Designing a minibinder for a Gar1-like protein

An exposed β-strand poses a double chemical problem: its backbone needs hydrogen-bond partners, while the greasy and charged side chains around it each need suitable neighbours. Such a site lies on this target, a Gar1-like small nucleolar RNP protein from Thermococci.

Target sequence: MKRLGRVSHYAKQGFLILRSNWIPSLNDPVVDKDLQLVGIVKDVFGPVKMPYIAVKPRVKAPEKYVGQVLYIDERKRKKETQKKKGKKFKRKRPAPRRRG

Starting 70-residue binder: SMTVEEAVNKKIDMTIDVLSLKTRAFKRRVMRILRNAFQELARGGKRATLLFKDDSGESWVVFISGDDLN

The two are predicted to dock like this:
């Protein structure tokens, strides 16, 4: 798992707002230090070097996470780039793009 | 679903703590940028990445999605 950032607050619109030092992908799964699912990345905004990340909670009482550090679960994150898990490597085009 | 103005207001609300530290001119500029971008998404876009500078010249990124519009 990769550290995403500390939860700054719970916004009125129902999102946990985190500060991060890198830009995650939309729909990345967000977990706590014990790998329990907390939510999903739904928005990114703010300074490129230290963006705010909006996480839609998937847990009850999400405000208890304010002040805690959350993480991206990189194993689950791979799903967002593969249309149907399990086929992503079977025919990776060798990328004949690049000037070719 | 929500209107363009509701989407803009929702985005601003999520950033209000940060935006309250910026000038009124910057906040108005961000609102105008957001409104224009959400209007384009409402016409058929799925998502966009917005890049602009704040008062101090620092680059900002904002992701937006049209999934919840109209």
């Amino acid at each position: 798992m990769k550290r995403l950032g500390r939860v700054s607050h719970y916004a009125k619109q129902g999102f946990l707002i985190l500060r991060s030092n890198w830009i995650p992908s939309l729909n990345d799964p967000v977990v706590d230090k014990d790998l329990q699912l907390v939510g999903i990345v739904k928005d990114v905004f703010g300074p490129v070097k230290m963006p705010y990340i909006a996480v839609k909670p998937r847990v009850k009482a999400p405000e208890k996470y304010v002040g805690q550090v959350l993480y991206i679960d990189e194993r689950k994150r791979k799903k967002e780039t593969q249309k149907k898990k399990g086929k992503k490597f079977k025919r990776k085009r060798p990328a004949p793009r690049r000037r070719g | 679903s929500m209107t363009v103005e509701e989407a803009v207001n929702k985005k601003i609300d999520m950033t209000i703590d940060v935006l309250s530290l910026k000038t009124r001119a910057f906040k108005r500029r961000v609102m105008r940028i957001l409104r224009n971008a959400f209007q384009e998404l409402a016409r058929g876009g799925k998502r966009a990445t917005l890049l602009f500078k704040d008062d101090s010249g620092e680059s900002w990124v904002v992701f937006i999605s049209g999934d919840d519009l109209n």

All structures and outcomes here are computed predictions, untested by experiment.

The binder's second strand pairs with the backbone of target Val44, Gly46 and Val48, while its first helix lies across target Phe15, Asp43, Phe45 and Tyr52. Each round makes substitutions in the binder and compares the variant with the parent sequence, the best design so far.

1. Q: Is Asp13→Ser + Met14→Leu + Trp60→Asn worth synthesizing if my goal is tighter binding? A: No, it is predicted to bind worse. In the parent sequence, Asp13 hydrogen-bonds to target Gln13, Met14 rests on target Phe15 and Asp43, and Trp60 covers target Gly46 and Pro47. The variant cannot be placed reliably, so which loss matters is unclear.

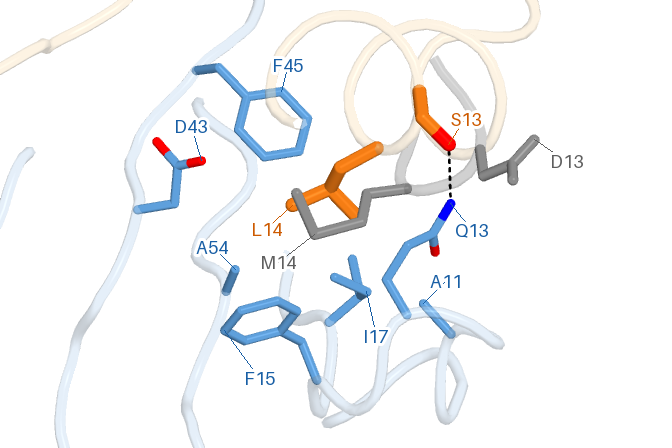
Met14→Leu + Asp13→Ser near target Gln13, Phe15 and Asp43, with old side chains gray, new ones orange and target residues blue. Each close-up shows one of several predicted models, with close polar atoms joined by dashes; the text goes by what most predictions agree on, which may be fewer bonds.

2. Q: I only have budget for variants that improve binding. Does Phe63→Lys qualify? A: It qualifies; predicted binding goes up. Lys63, on the second strand, gives up phenylalanine's contact with target Ile23 but still touches target Leu26 and Val44 and keeps the backbone bond. It adds a salt bridge to target Glu80, suggesting that a hydrocarbon stem with a charged tip suits this spot. Lys63 is carried forward.

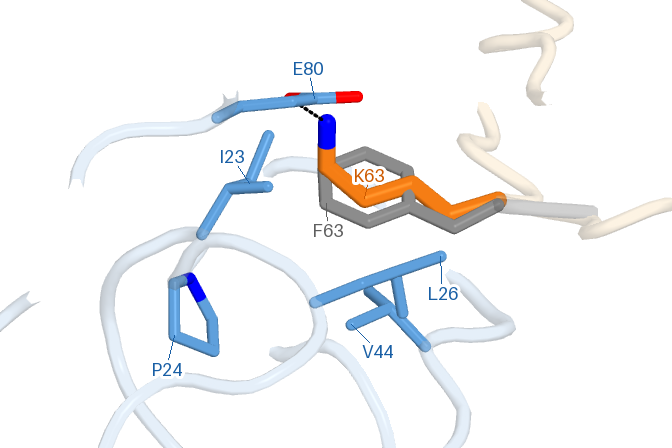
Phe63→Lys near target Leu26, Val44 and Glu80, with the old binder laid onto the new pose.

3. Q: True or false: Val30→Ala + Arg47→Lys + Lys63→Glu would boost affinity. A: False; modelled affinity goes down. Glu63 gains a hydrogen bond to the backbone of target Leu26 but loses the bridge to target Glu80. Charge reversal is a plausible cause, though not an isolated one. Binder position 30 has no stable contact before or after, and position 47 only grazes the target.

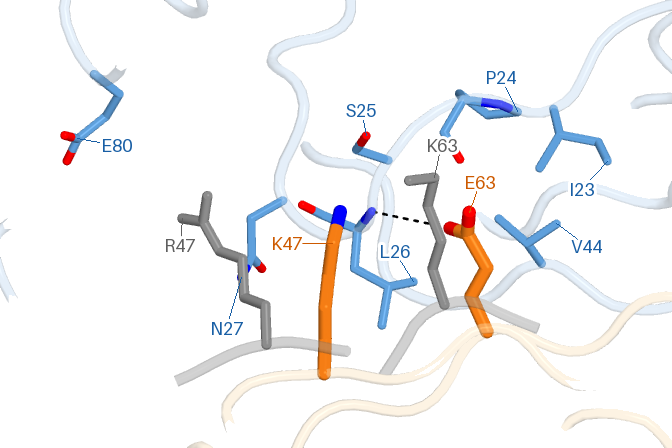
Lys63→Glu + Arg47→Lys near target Ser25, Leu26 and Glu80.

4. Q: Could you tell me whether Glu58→Gly + Lys63→Phe + Asp68→Phe is likely to hurt the interaction? A: Yes, it is predicted to hurt badly. The substitutions remove side chains that touch target Pro47, pair with target Glu80 and brush target Lys42, respectively. No dependable arrangement emerges for the variant, so its contacts cannot apportion the blame.

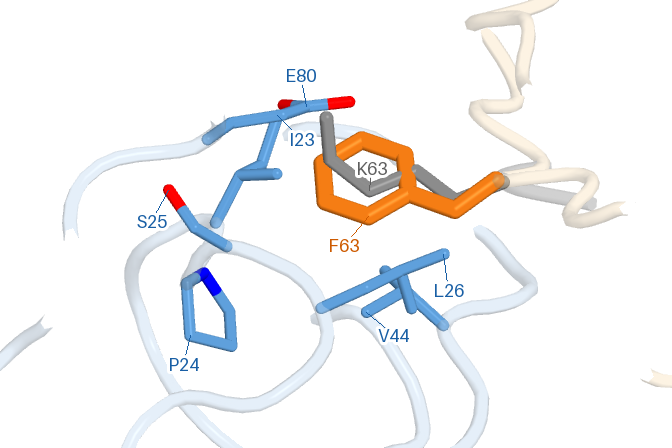
Lys63→Phe near target Leu26, Val44 and Glu80, with the variant laid onto the earlier design's pose.

5. Q: Is binding diminished in the Lys10→Gln + Thr15→Met + Ser59→Leu variant? A: No; predicted binding is greatly enhanced. On the helix, Gln10 reaches target Gln13 where lysine had no lasting contact, and Met15 takes threonine's place against target Phe45. Leu59 keeps serine's backbone bond and packing with target Val48. Binder Met14 also gains contacts with target Ile17, Phe45 and Ala54. Fuller hydrophobic packing may explain the shared gain, and all three substitutions join the parent sequence.

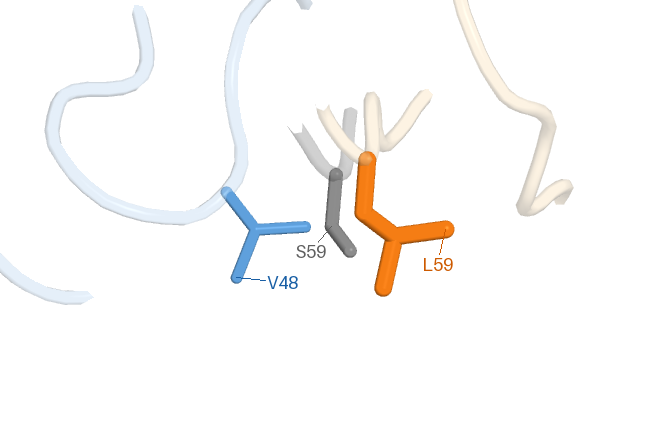
Ser59→Leu beside target Val48.

6. Q: Is Ser20→Leu expected to increase affinity? A: No; a decrease is expected. Neither residue makes steady contact from this loop position. However, binder Val18 and Leu19 lose target Phe45, and Met14 loses target Ile17, which suggests that the larger side chain disturbs its neighbours.

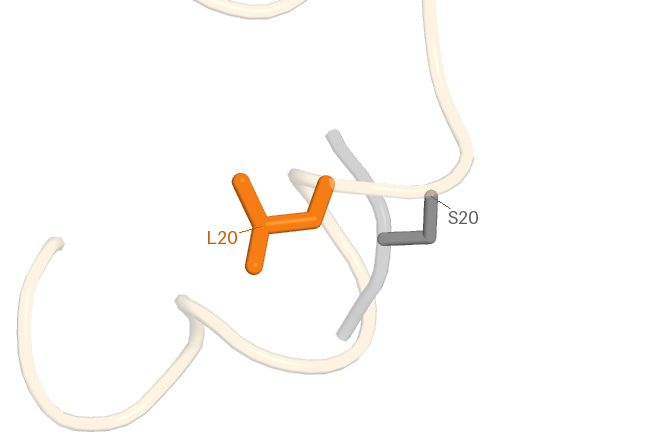
Ser20→Leu, with no target residue close enough to be drawn.

7. Q: Is Leu59→Glu worth making for tighter binding? A: No, it is predicted to bind far worse. The backbone bond and packing with target Val48 survive, but a charge now sits beside that nonpolar side chain, probably at a cost in hydration. Binder Val18 and Leu19 also lose their hold on target Phe45.

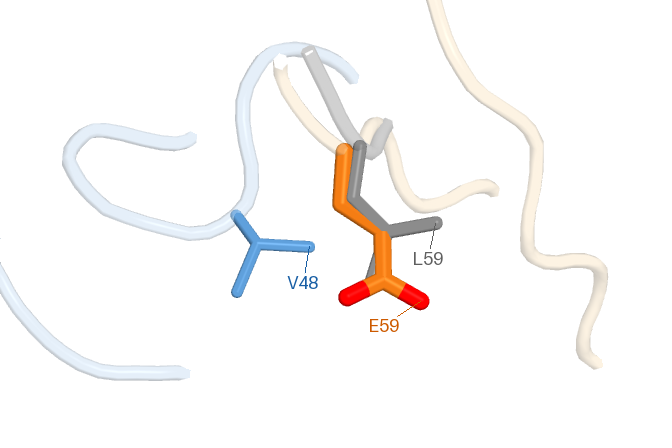
Leu59→Glu beside target Val48.

8. Q: Does Leu19→Ala qualify for a budget reserved for improvements? A: It doesn't; computed binding is about flat. Alanine still touches target Phe45 and Tyr52 from the loop, so leucine's extra bulk seems dispensable, even though a few helix contacts lapse. The parent sequence keeps Leu19.

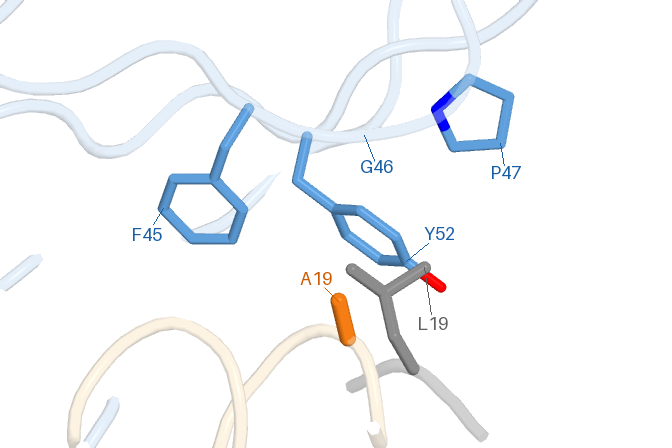
Leu19→Ala near target Phe45 and Tyr52.

9. Q: True or false: Leu59→Phe + Val61→Leu + Lys63→Arg would boost affinity. A: False; predicted affinity falls sharply. Phe59 stops packing against target Val48, Leu61 trades target Ile23 and Val48 for Val44, and Arg63 loses the backbone bond to target Val44. The binder shifts, perhaps because the paired strand cannot accommodate three larger side chains together.

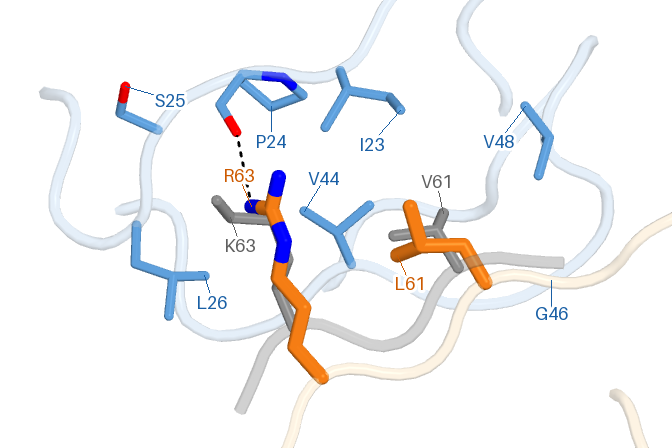
Lys63→Arg + Val61→Leu near target Ile23, Leu26, Val44 and Val48.

10. Q: Would you let me know whether Arg47→Leu is likely to hurt the interaction? A: Yes, the prediction is that it does. On the binder's first strand, Arg47 leans on target Leu26, whereas leucine meets target Glu80, a poor chemical match. Helix contacts with target Gln13, Ile17 and Ala54 also disappear and may contribute.

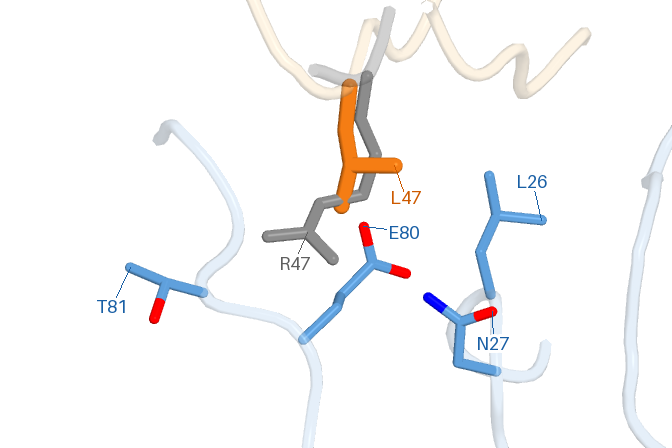
Arg47→Leu near target Leu26 and Glu80.

11. Q: Is binding diminished in the Ile16→Glu + Ser20→Leu + Leu59→Pro variant? A: No; modelled binding is enhanced. Leu20 now settles against target Phe45 and Tyr52, unlike in round 6, so its effect appears to depend on context. Pro59 retains the packing and backbone bond with target Val48; proline has no amide hydrogen, but its carbonyl can accept a bond. Binder position 16 stays off the interface, and Met14 loses some contacts. All three are carried forward, with none individually credited.

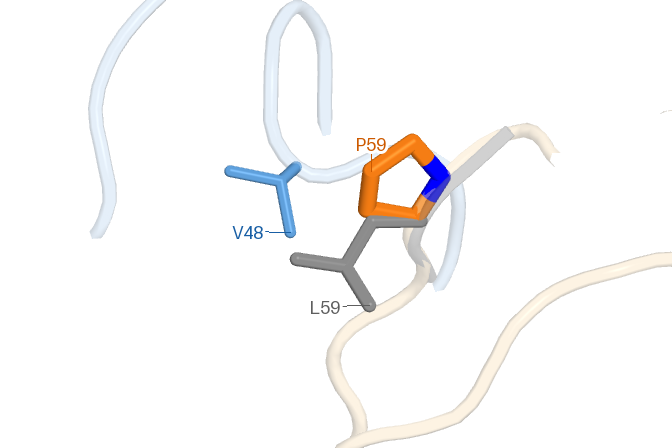
Leu59→Pro beside target Val48.

12. Q: Is Met15→Phe expected to increase affinity? A: No; little change is expected. Both side chains lie against target Phe45, and the aromatic ring brings no evident advantage, although binder Met14 regains target Ile17, Asp43 and Ala54 while losing target Gln13. Met15 stays.

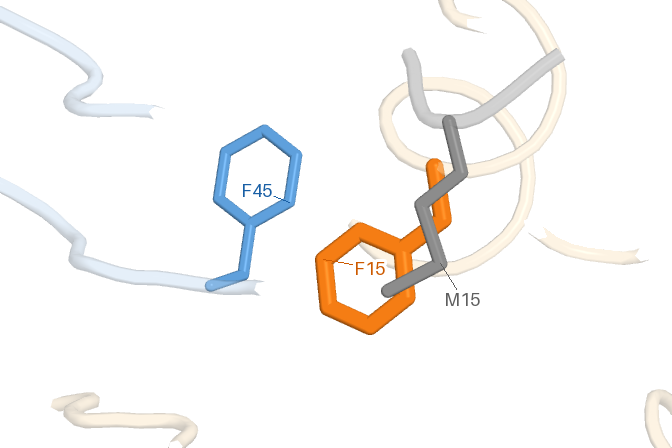
Met15→Phe beside target Phe45.

13. Q: Is Lys11→Arg worth synthesizing for tighter binding? A: Probably not; predicted binding looks unchanged. Arginine loses lysine's packing against target Asp43 but preserves the salt bridge, suggesting that charge matters more than shape at this helix position. Lys11 stays.

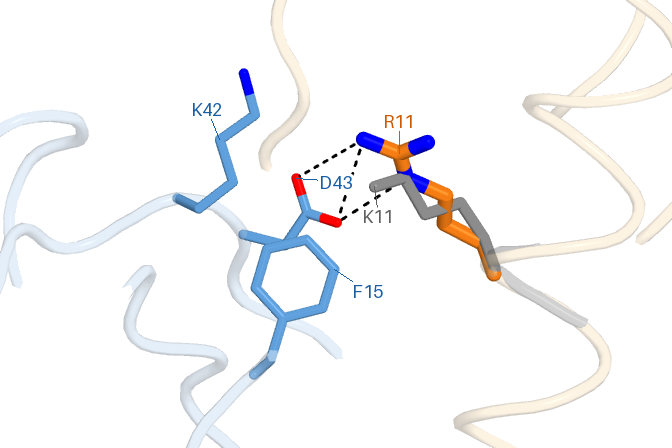
Lys11→Arg near target Phe15, Lys42 and Asp43.

14. Q: I can only afford improved variants. Does Lys11→Tyr + Lys63→Tyr + Ile64→Trp qualify? A: It doesn't; computed binding drops steeply. Tyrosine cannot reproduce Lys11's salt bridge to target Asp43, and the other two rings might crowd the area around target Leu26. These remain guesses, since the variant yields no trustworthy complex.

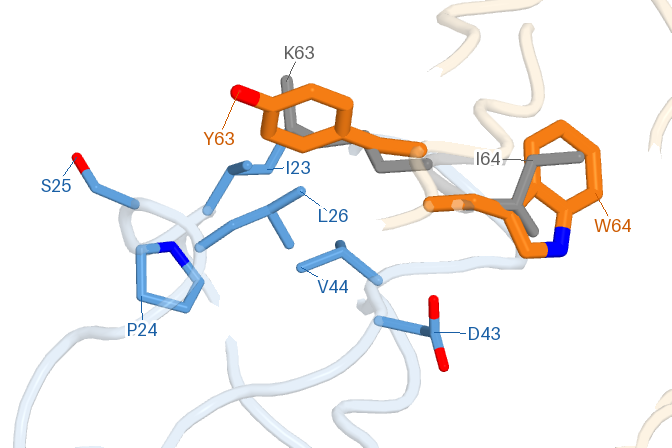
Lys63→Tyr + Ile64→Trp near target Leu26, Asp43 and Val44.

15. Q: True or false: Leu20→Val + Val62→Met + Lys63→Arg would boost affinity. A: False; predicted affinity goes down. The shorter Val20 keeps target Tyr52 but misses target Phe45, which Met62 touches as Val62 does. Arg63 holds lysine's contacts and adds target Ile23 and a hydrogen bond to the backbone of target Pro24. Lost loop packing may outweigh these gains, but the contacts do not settle it.

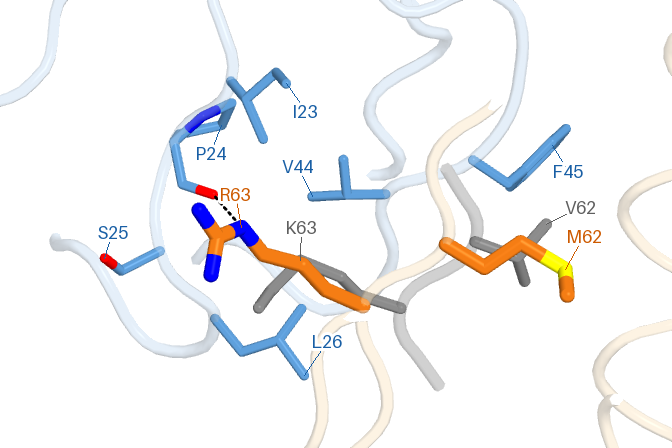
Lys63→Arg + Val62→Met near target Pro24, Leu26, Val44 and Phe45.

16. Q: Could you say whether Leu19→Gly + Asp55→Glu + Ile64→Val is likely to hurt the interaction? A: No, it is predicted to stay about the same. Binder loop positions 19 and 55 lack persistent contacts in both parent and variant, and either residue at position 64 merely skims target Leu26 and Asp43. The parent sequence is retained.

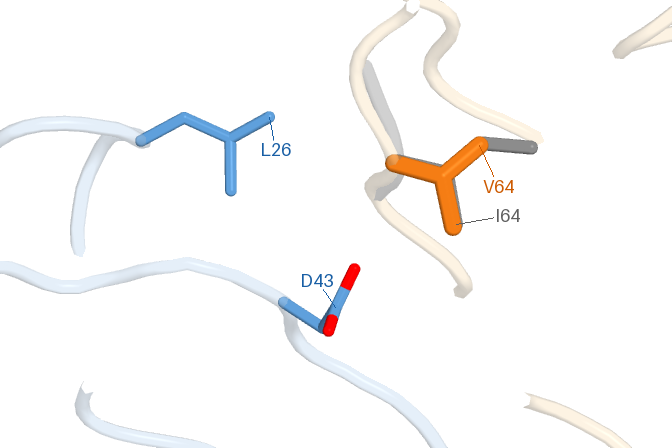
Ile64→Val near target Leu26 and Asp43.

The best design in this ranked series comes from round 11. It carries Lys10→Gln + Thr15→Met + Ile16→Glu + Ser20→Leu + Ser59→Pro + Phe63→Lys and is predicted to bind far better than the start, with a confidently modelled interface.

Final sequence: SMTVEEAVNQKIDMMEDVLLLKTRAFKRRVMRILRNAFQELARGGKRATLLFKDDSGEPWVVKISGDDLN

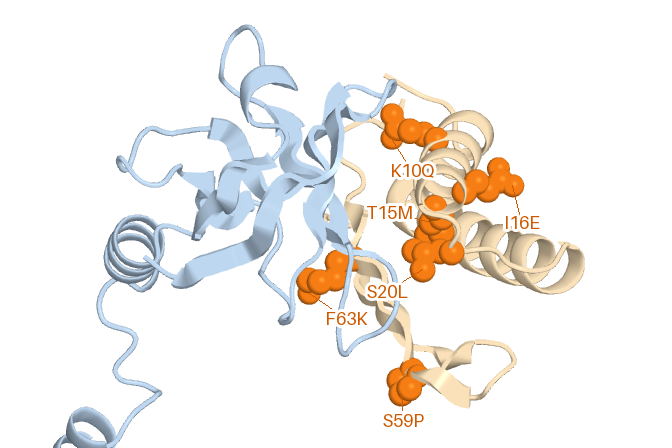
The whole final complex, with the target pale blue, the binder pale orange and side chains that differ from the start as orange spheres.

For this target, the predictions favor a binder strand whose positions 59, 61 and 63 bond to the backbone of target Val48, Gly46 and Val44. The better designs have nonpolar leucine or proline at 59, compact valine at 61 and lysine at 63, although lysine's bridge to target Glu80 does not persist. Binder Trp60 covers target Gly46 and Pro47, but is never tested alone.

They also favor hydrophobic cover for target Phe15, Phe45 and Tyr52, supplied by binder Met14, methionine or phenylalanine at 15, Val18, Val62 and, where the loop lets it reach, Leu20. Around this patch, lysine or arginine at binder position 11 pairs with target Asp43, binder Asp68 pairs with target Lys42, and binder Gln10 and Arg47 rest on target Gln13 and Leu26.

The predictions argue against glutamate at binder position 59 and leucine at 47. Less certainly, because those substitutions come in groups, they discourage a negative charge at 63 and several bulkier side chains at once along the pairing strand.